# Binding an acidic edge of a DUF2577 protein

How does a small protein hold on to a surface made mostly of loops and rich in carboxylates? That was the problem posed by this site on a DUF2577 domain-containing protein from Bacillaceae. Its aspartates, glutamate and amides are groups that interact well with water, so a binder has to replace whatever hydration it strips away, with only a few aromatic and aliphatic side chains to pack against.

Target sequence: MSRLEGNGASRFIQLMQQHGHNKDIDIIVGTITAAPPDIKLRLPGDNFDLDKDDVIVADKVAQELAEGDAVIVLIANNEQQYYIIDKAVTY

Starting minibinder, 89 residues: GYVVYAGPENGGPMEVLDAEVVPLSRTELRVRLRYRDAEIGQTLLMMVRYPDPNDPGKRRTSRRVRHRIESAQKINVVELDIDNLDLPQ

All structures and outcomes here were predicted by a model rather than measured, and real binding may differ.

In the starting complex, binder residues Y5, L45, M47 and R64 gathered around target F48. The binder's G7 and N10 hydrogen-bonded to the same target loop, while its R49, R64 and R66 formed salt bridges with nearby acids. Each design was made from the best one so far, called the baseline, and compared with it. Mutations always refer to the binder, and target residues are labelled as such.

## Design 1: L45F

L45F, in strand 4, was predicted to be strongly deleterious. The leucine had rested against target D46 and F48, but with phenylalanine the binder could no longer be placed reliably. Pairing two aromatic rings can be favorable, yet this spot probably lacked room for a larger, more rigid side chain. The starting design remained the baseline.

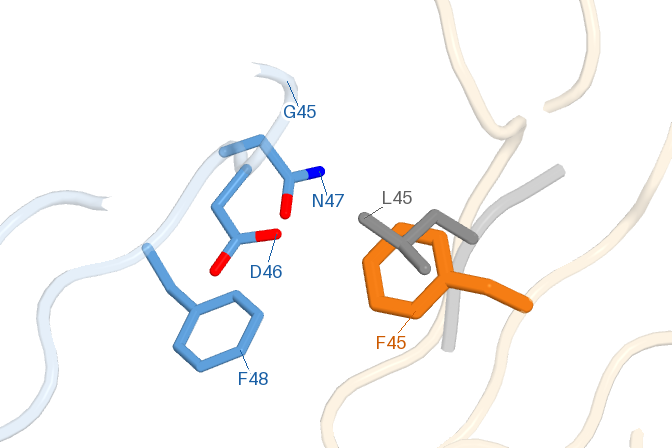
L45F beside target G45, D46, N47 and F48, with the old side chain in gray, the new one in orange and target residues in blue. Dashes in these pictures mark polar contacts in a single prediction; some don't hold up in repeat predictions, and the text doesn't count them.

## Design 2: P56A

The loop mutation P56A was predicted to be neutral and was not kept. Neither proline nor alanine made a lasting contact with the target. Removing a proline frees the backbone, but the interface apparently did not depend on that restraint.

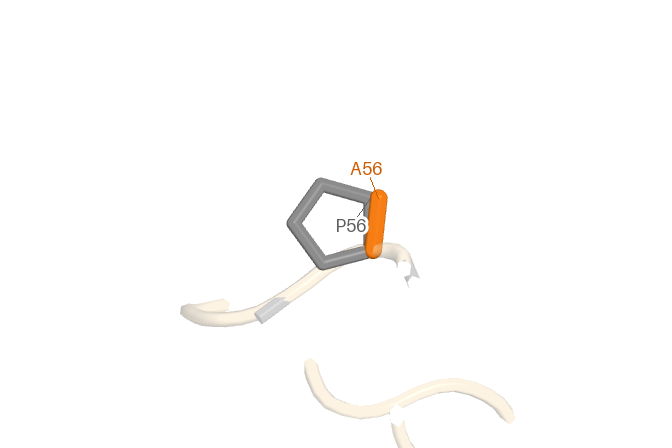
P56A, with no target residue near enough to be drawn.

## Design 3: E9D/M47F

E9D/M47F scored far below the baseline and was dropped. Loop residue E9 had lain against target G45, and M47, in strand 4, against target F48. The mutant had no well-defined binding mode. Methionine can bend around a ring in ways that phenylalanine cannot, which offers a plausible explanation, but the shortened acid at position 9 may also have contributed.

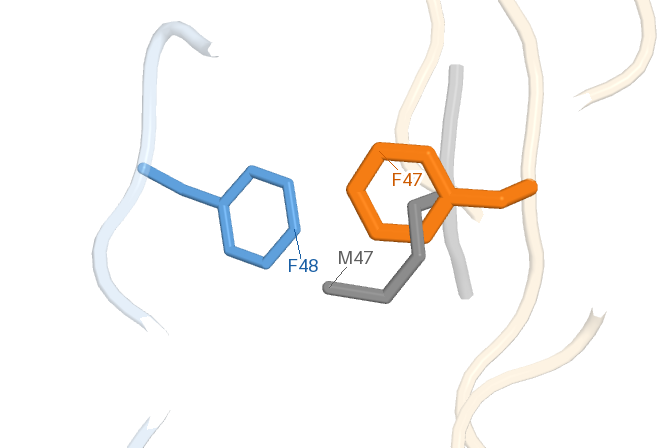
M47F next to target F48.

## Design 4: E9D/N84I

With the two loop mutations E9D/N84I, the design underperformed in silico and was set aside. N84 had only grazed target N78 and Q80, and the mutant's placement was too uncertain to read new contacts from. Aspartate may have fallen short of target G45, or isoleucine may have suited its polar neighbors poorly. E9D was common to this design and the previous one, but was never tested alone.

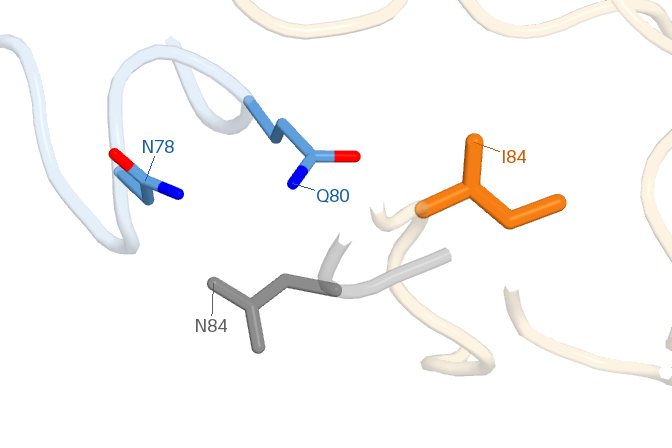
N84I near target N78 and Q80.

## Design 5: T61S

T61S, in strand 5, was predicted to be beneficial and became the baseline. Like threonine, serine hydrogen-bonded to target D54 and, through its backbone, to target Q80, so the contacts did not explain the gain. Perhaps shedding the methyl group let the hydroxyl settle more comfortably against the carboxylate.

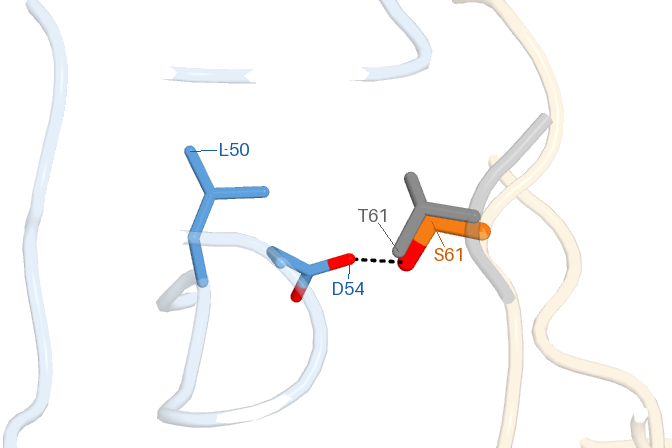
T61S with target L50 and D54.

## Design 6: G7T/L45M

The modelled interaction became much weaker with G7T/L45M, and neither mutation was retained. G7, in strand 1, had made a backbone hydrogen bond to target N47, whereas threonine merely brushed target G45 and N47. M45 still met target F48 but no longer target D46.

The disturbance extended further. Binder E9 and N10 let go of target G45, and binder R64 came off target F48, losses that new packing between binder R63 and target Q80 did not offset. A branched side chain replacing glycine could have pushed the target loop away, although the methionine's share could not be separated.

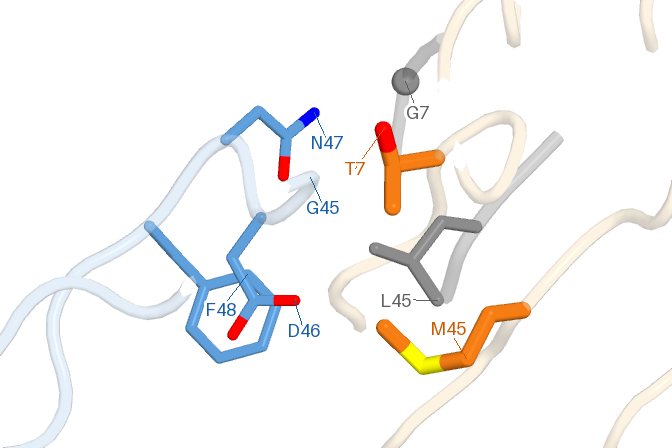
G7T and L45M along target G45, D46, N47 and F48.

## Design 7: R60Q

R60Q, in strand 5, scored about level with the baseline, which stayed in place. The arginine had made only glancing contact with target Q80, and the glutamine found no steady partner. Even near an acidic surface, this unpaired positive charge seemed dispensable.

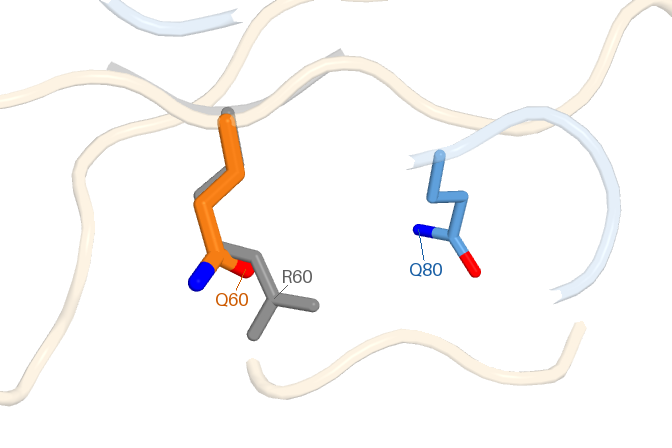
R60Q beside target Q80.

## Design 8: R49K

R49K, in strand 4, was predicted to be harmless but brought no gain, so arginine stayed. Lysine preserved the salt bridges to target D51 and D54. This suggested that the position needed a positive charge on a long side chain more than the particular geometry of a guanidinium group.

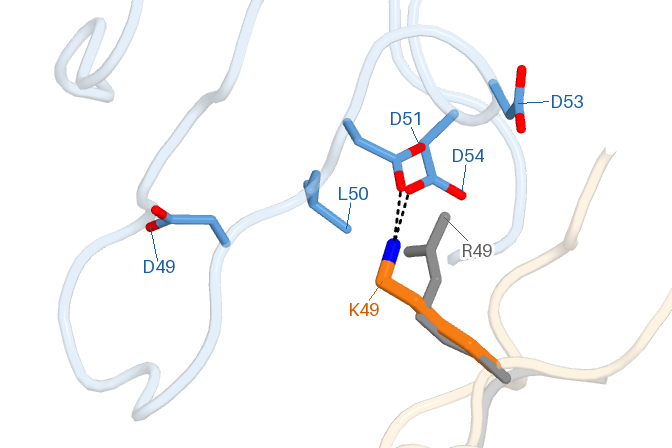
R49K facing target D49, L50, D51, D53 and D54.

## Design 9: S61R

S61R scored far below the baseline and was rejected. In place of serine's compact hydrogen bonding, arginine formed a salt bridge with target D54, pressed against target L50, D54 and Y82, and hydrogen-bonded to the backbone of target E79 and Q80. Nearby, binder R63 gained packing against target E79, while binder R59 lost a backbone hydrogen bond to target D53.

The richer contacts alone would not have suggested this outcome. Fitting a large charged group into a serine's space may have displaced strand 5 and cost more in desolvation than it returned.

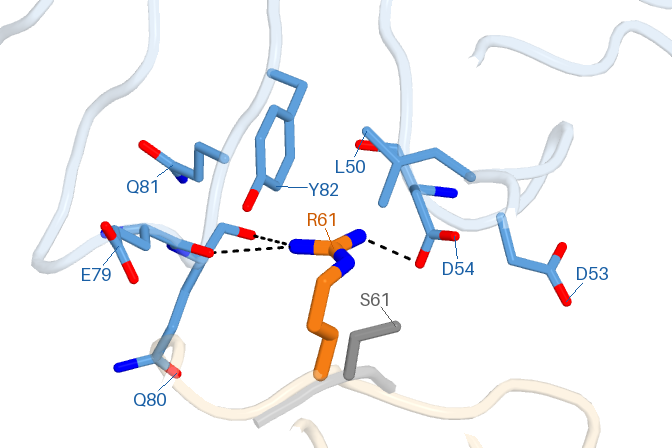
S61R among target L50, D53, D54, E79, Q80, Q81 and Y82.

## Design 10: D55R

The loop mutant D55R outperformed the baseline in silico and replaced it. The aspartate had had no stable partner on the target, while arginine reached across to hydrogen-bond with the backbone of target D53. No salt bridge formed at this position, but reversing the charge near so many aspartates probably improved the electrostatics as well.

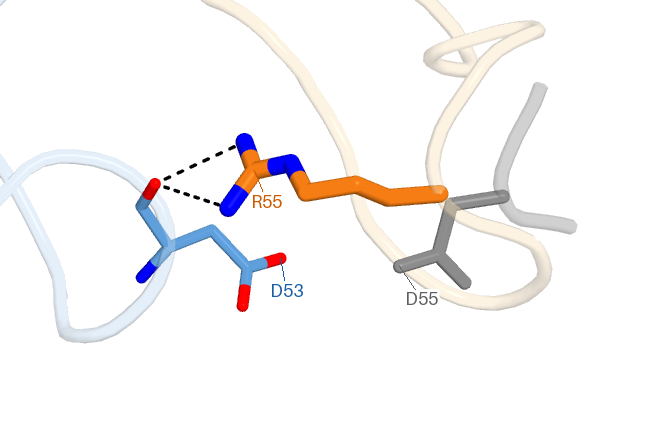
D55R with target D53.

## Design 11: R60Q/S62T

R60Q/S62T made the modelled interaction stronger, and both mutations were carried forward. Where R60 had skimmed target N77 and Q80, glutamine now hydrogen-bonded to the backbone of target Q80. Position 62, in the loop after strand 5, stayed in marginal contact with target E79 and Q80, and binder R59 gained a salt bridge to target D51.

R60Q alone had been neutral on an earlier baseline. Threonine favors extended backbones and might have helped align the strand, but S62T was not tested alone and D55R had arrived in between, so the gain could be assigned only to the pair in this background.

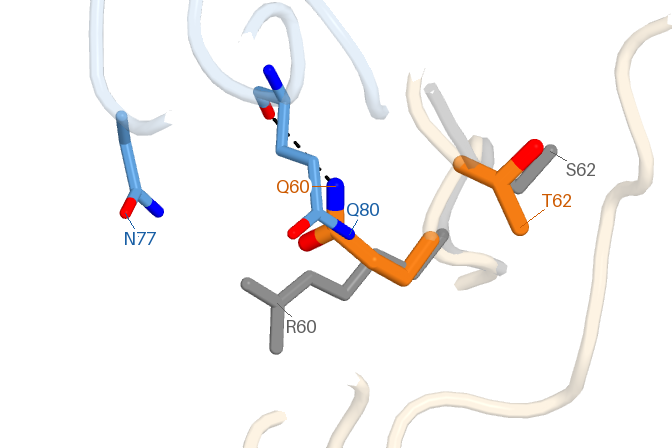
R60Q and S62T near target N77 and Q80.

## Design 12: L45F

Repeated on the current baseline, L45F was again predicted to be very harmful and was discarded. Leucine had been packing against target F48, with a backbone hydrogen bond to target N47, and phenylalanine left no dependable docking arrangement. The same result in two backgrounds strengthened the case for a tight steric limit here.

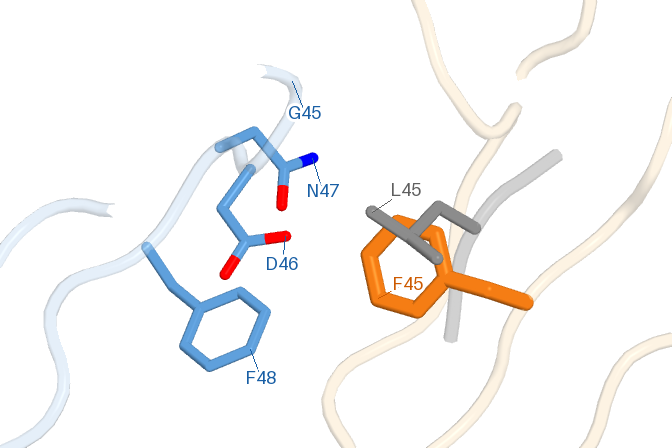
L45F alongside target G45, D46, N47 and F48.

## Design 13: G1S

At the N terminus, G1S was predicted to be neutral and was not adopted. Neither residue engaged the target consistently. The backbone hydrogen bond from binder S61 to target Q80 disappeared, with no evident link to the mutation and no apparent cost.

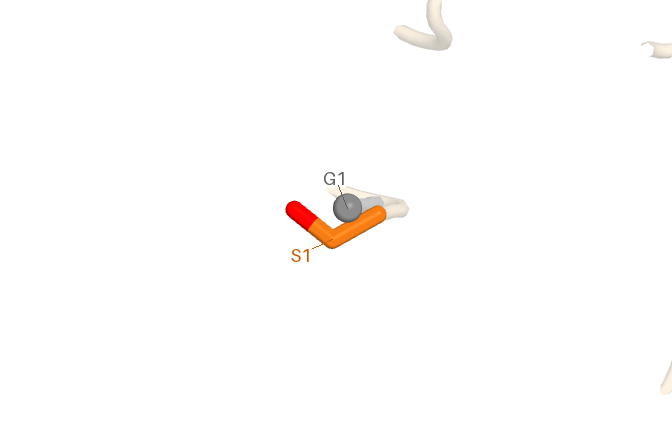
G1S, with no target residue within drawing distance.

## Design 14: A6L/L85E

A6L/L85E underperformed by a wide margin in silico, leaving the baseline unchanged. Position 6, in strand 1, only brushed target N47 before and after, and loop position 85 lost its faint contact with target Q80. The clearer losses lay elsewhere: binder L45's backbone hydrogen bond to target N47 and binder R64's salt bridge to target E79. Added bulk at position 6 or a charge replacing leucine at 85 may have disturbed the binder's own packing and shifted those residues.

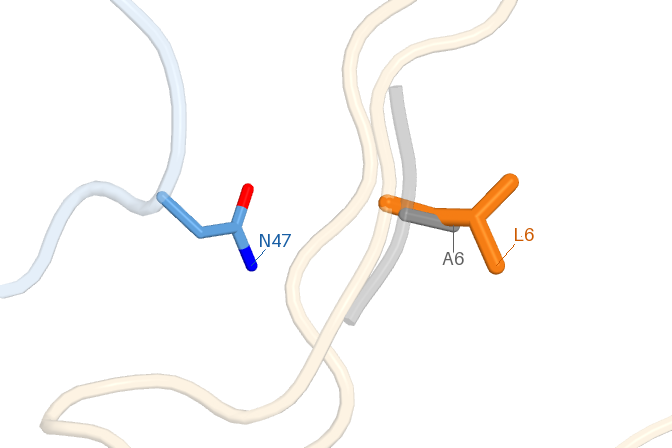
A6L beside target N47.

## Design 15: R55E/L85F

The loop pair R55E/L85F was predicted to be deleterious and was not kept. Glutamate lost the hydrogen bond that R55 had made to the backbone of target D53, and binder R59 lost its salt bridge to target D51. F85, like leucine, scarcely reached target Q80. A penalty for negative charge at position 55 would agree with the D55R result, though the phenylalanine could also have played a part.

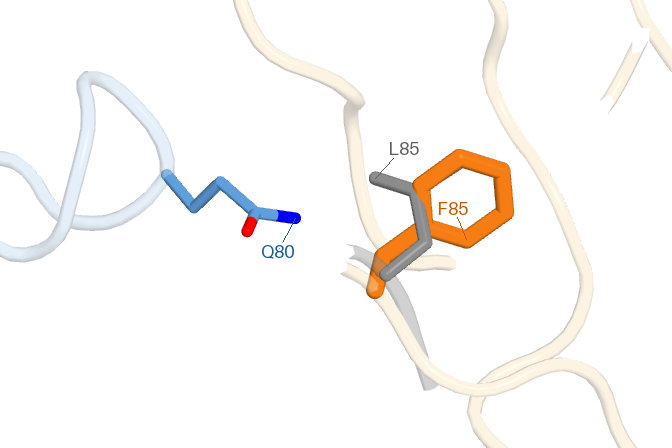
L85F near target Q80.

## Design 16: R59Y/S61K

R59Y/S61K, both in strand 5, scored below the baseline and was dropped. Tyrosine kept the backbone hydrogen bond to target D53 but could not supply the salt bridge to target D51. K61 exchanged serine's hydrogen bonds for ones to target Y82 and the backbone of target E79, and lay across target F48, L50, D54 and Y82.

Meanwhile, binder L45 came off target F48, and binder Q60 went from hydrogen bonding with target Q80 to simply packing against it. As with S61R, a long side chain seemed to gain contacts at its neighbors' expense, although the charge lost at position 59 was another possible cause.

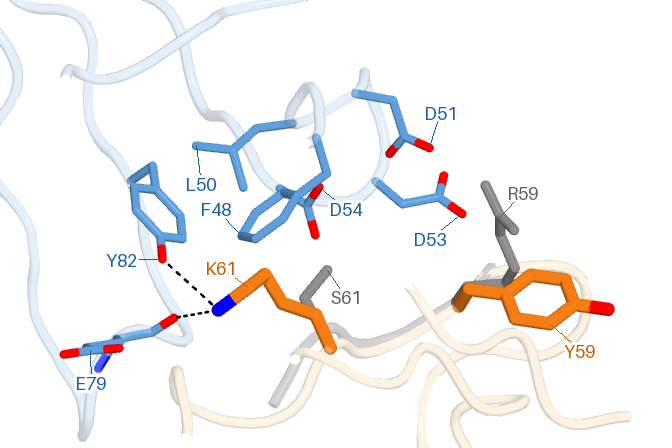
R59Y and S61K with target F48, L50, D51, D53, D54, E79 and Y82.

## Design 17: Y5E/R63M

With Y5E/R63M the modelled interaction weakened sharply, and the baseline stood. Y5, in strand 1, had packed against target F48, and loop residue R63 against target N78 and E79. No trustworthy arrangement emerged for the mutant. One mutation replaced an aromatic partner with an acid, and the other removed a positive charge beside a carboxylate, so either could have been responsible.

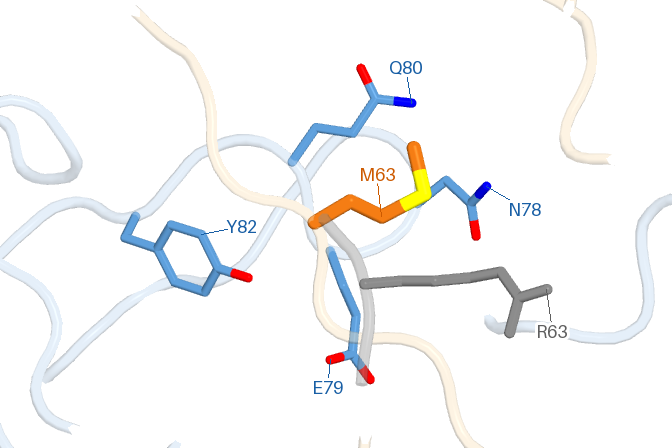
R63M next to target N78, E79, Q80 and Y82.

## Design 18: A6L/R59E

A6L/R59E was predicted to be harmful and was not retained. L6 again hardly touched target N47. E59 preserved the backbone hydrogen bond to target D53, but put a negative charge beside target D51 where there had been a salt bridge. Binder Q60 gained packing against target Q80, and binder R64 lost its packing against target E79. Repulsion was a likely contributor, though A6L, never tested alone, could not be cleared.

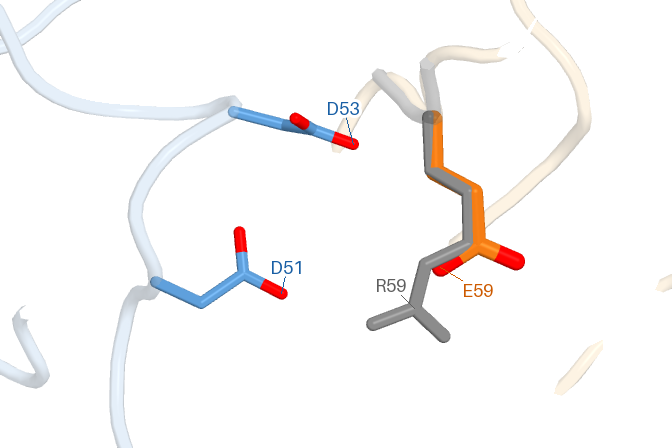
R59E facing target D51 and D53.

## The resulting binder

The best design overall was design 11, which carried D55R/R60Q/S62T together with T61S. It scored far above the starting design, and its predicted interface was well defined.

Final sequence: GYVVYAGPENGGPMEVLDAEVVPLSRTELRVRLRYRDAEIGQTLLMMVRYPDPNRPGKRQSTRRVRHRIESAQKINVVELDIDNLDLPQ

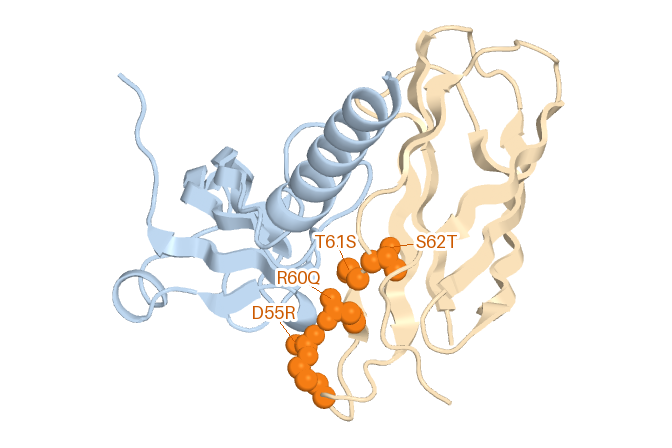
The whole final complex, with the target in pale blue, the binder in pale orange and the side chains that differ from the start as orange spheres.

## What this target wants from a binder

The predictions favored a close-fitting nonpolar cradle for target F48, made of the binder's aromatic Y5, aliphatic L45 and flexible M47. Binder R64 completed it while bridging to target D46 and E79, though that arginine was never varied. Alongside, binder G7, E9 and N10 held the loop around target G45 and N47, largely through backbone hydrogen bonds. Every design that altered these regions scored lower, with the cleanest evidence against phenylalanine at position 45.

Around the cradle, the models favored positive side chains aimed at target D51, D53 and D54: arginine or lysine at binder position 49, and arginine at 55 and probably 59. Position 61 did best with a small hydroxyl-bearing serine for target D54. Glutamine at 60, bonding to the backbone of target Q80, was favored in combination with threonine at 62.

The predictions argued against long basic residues at binder position 61, however many contacts they offered. Less directly, because the mutations came in pairs, they also argued against acids at 5 and 59 and added bulk at 6, 7 and 47, while both acids seen at 55 fared worse than arginine. Positive charge appeared to help where it could reach the acidic surface without crowding the existing packing and backbone hydrogen bonds.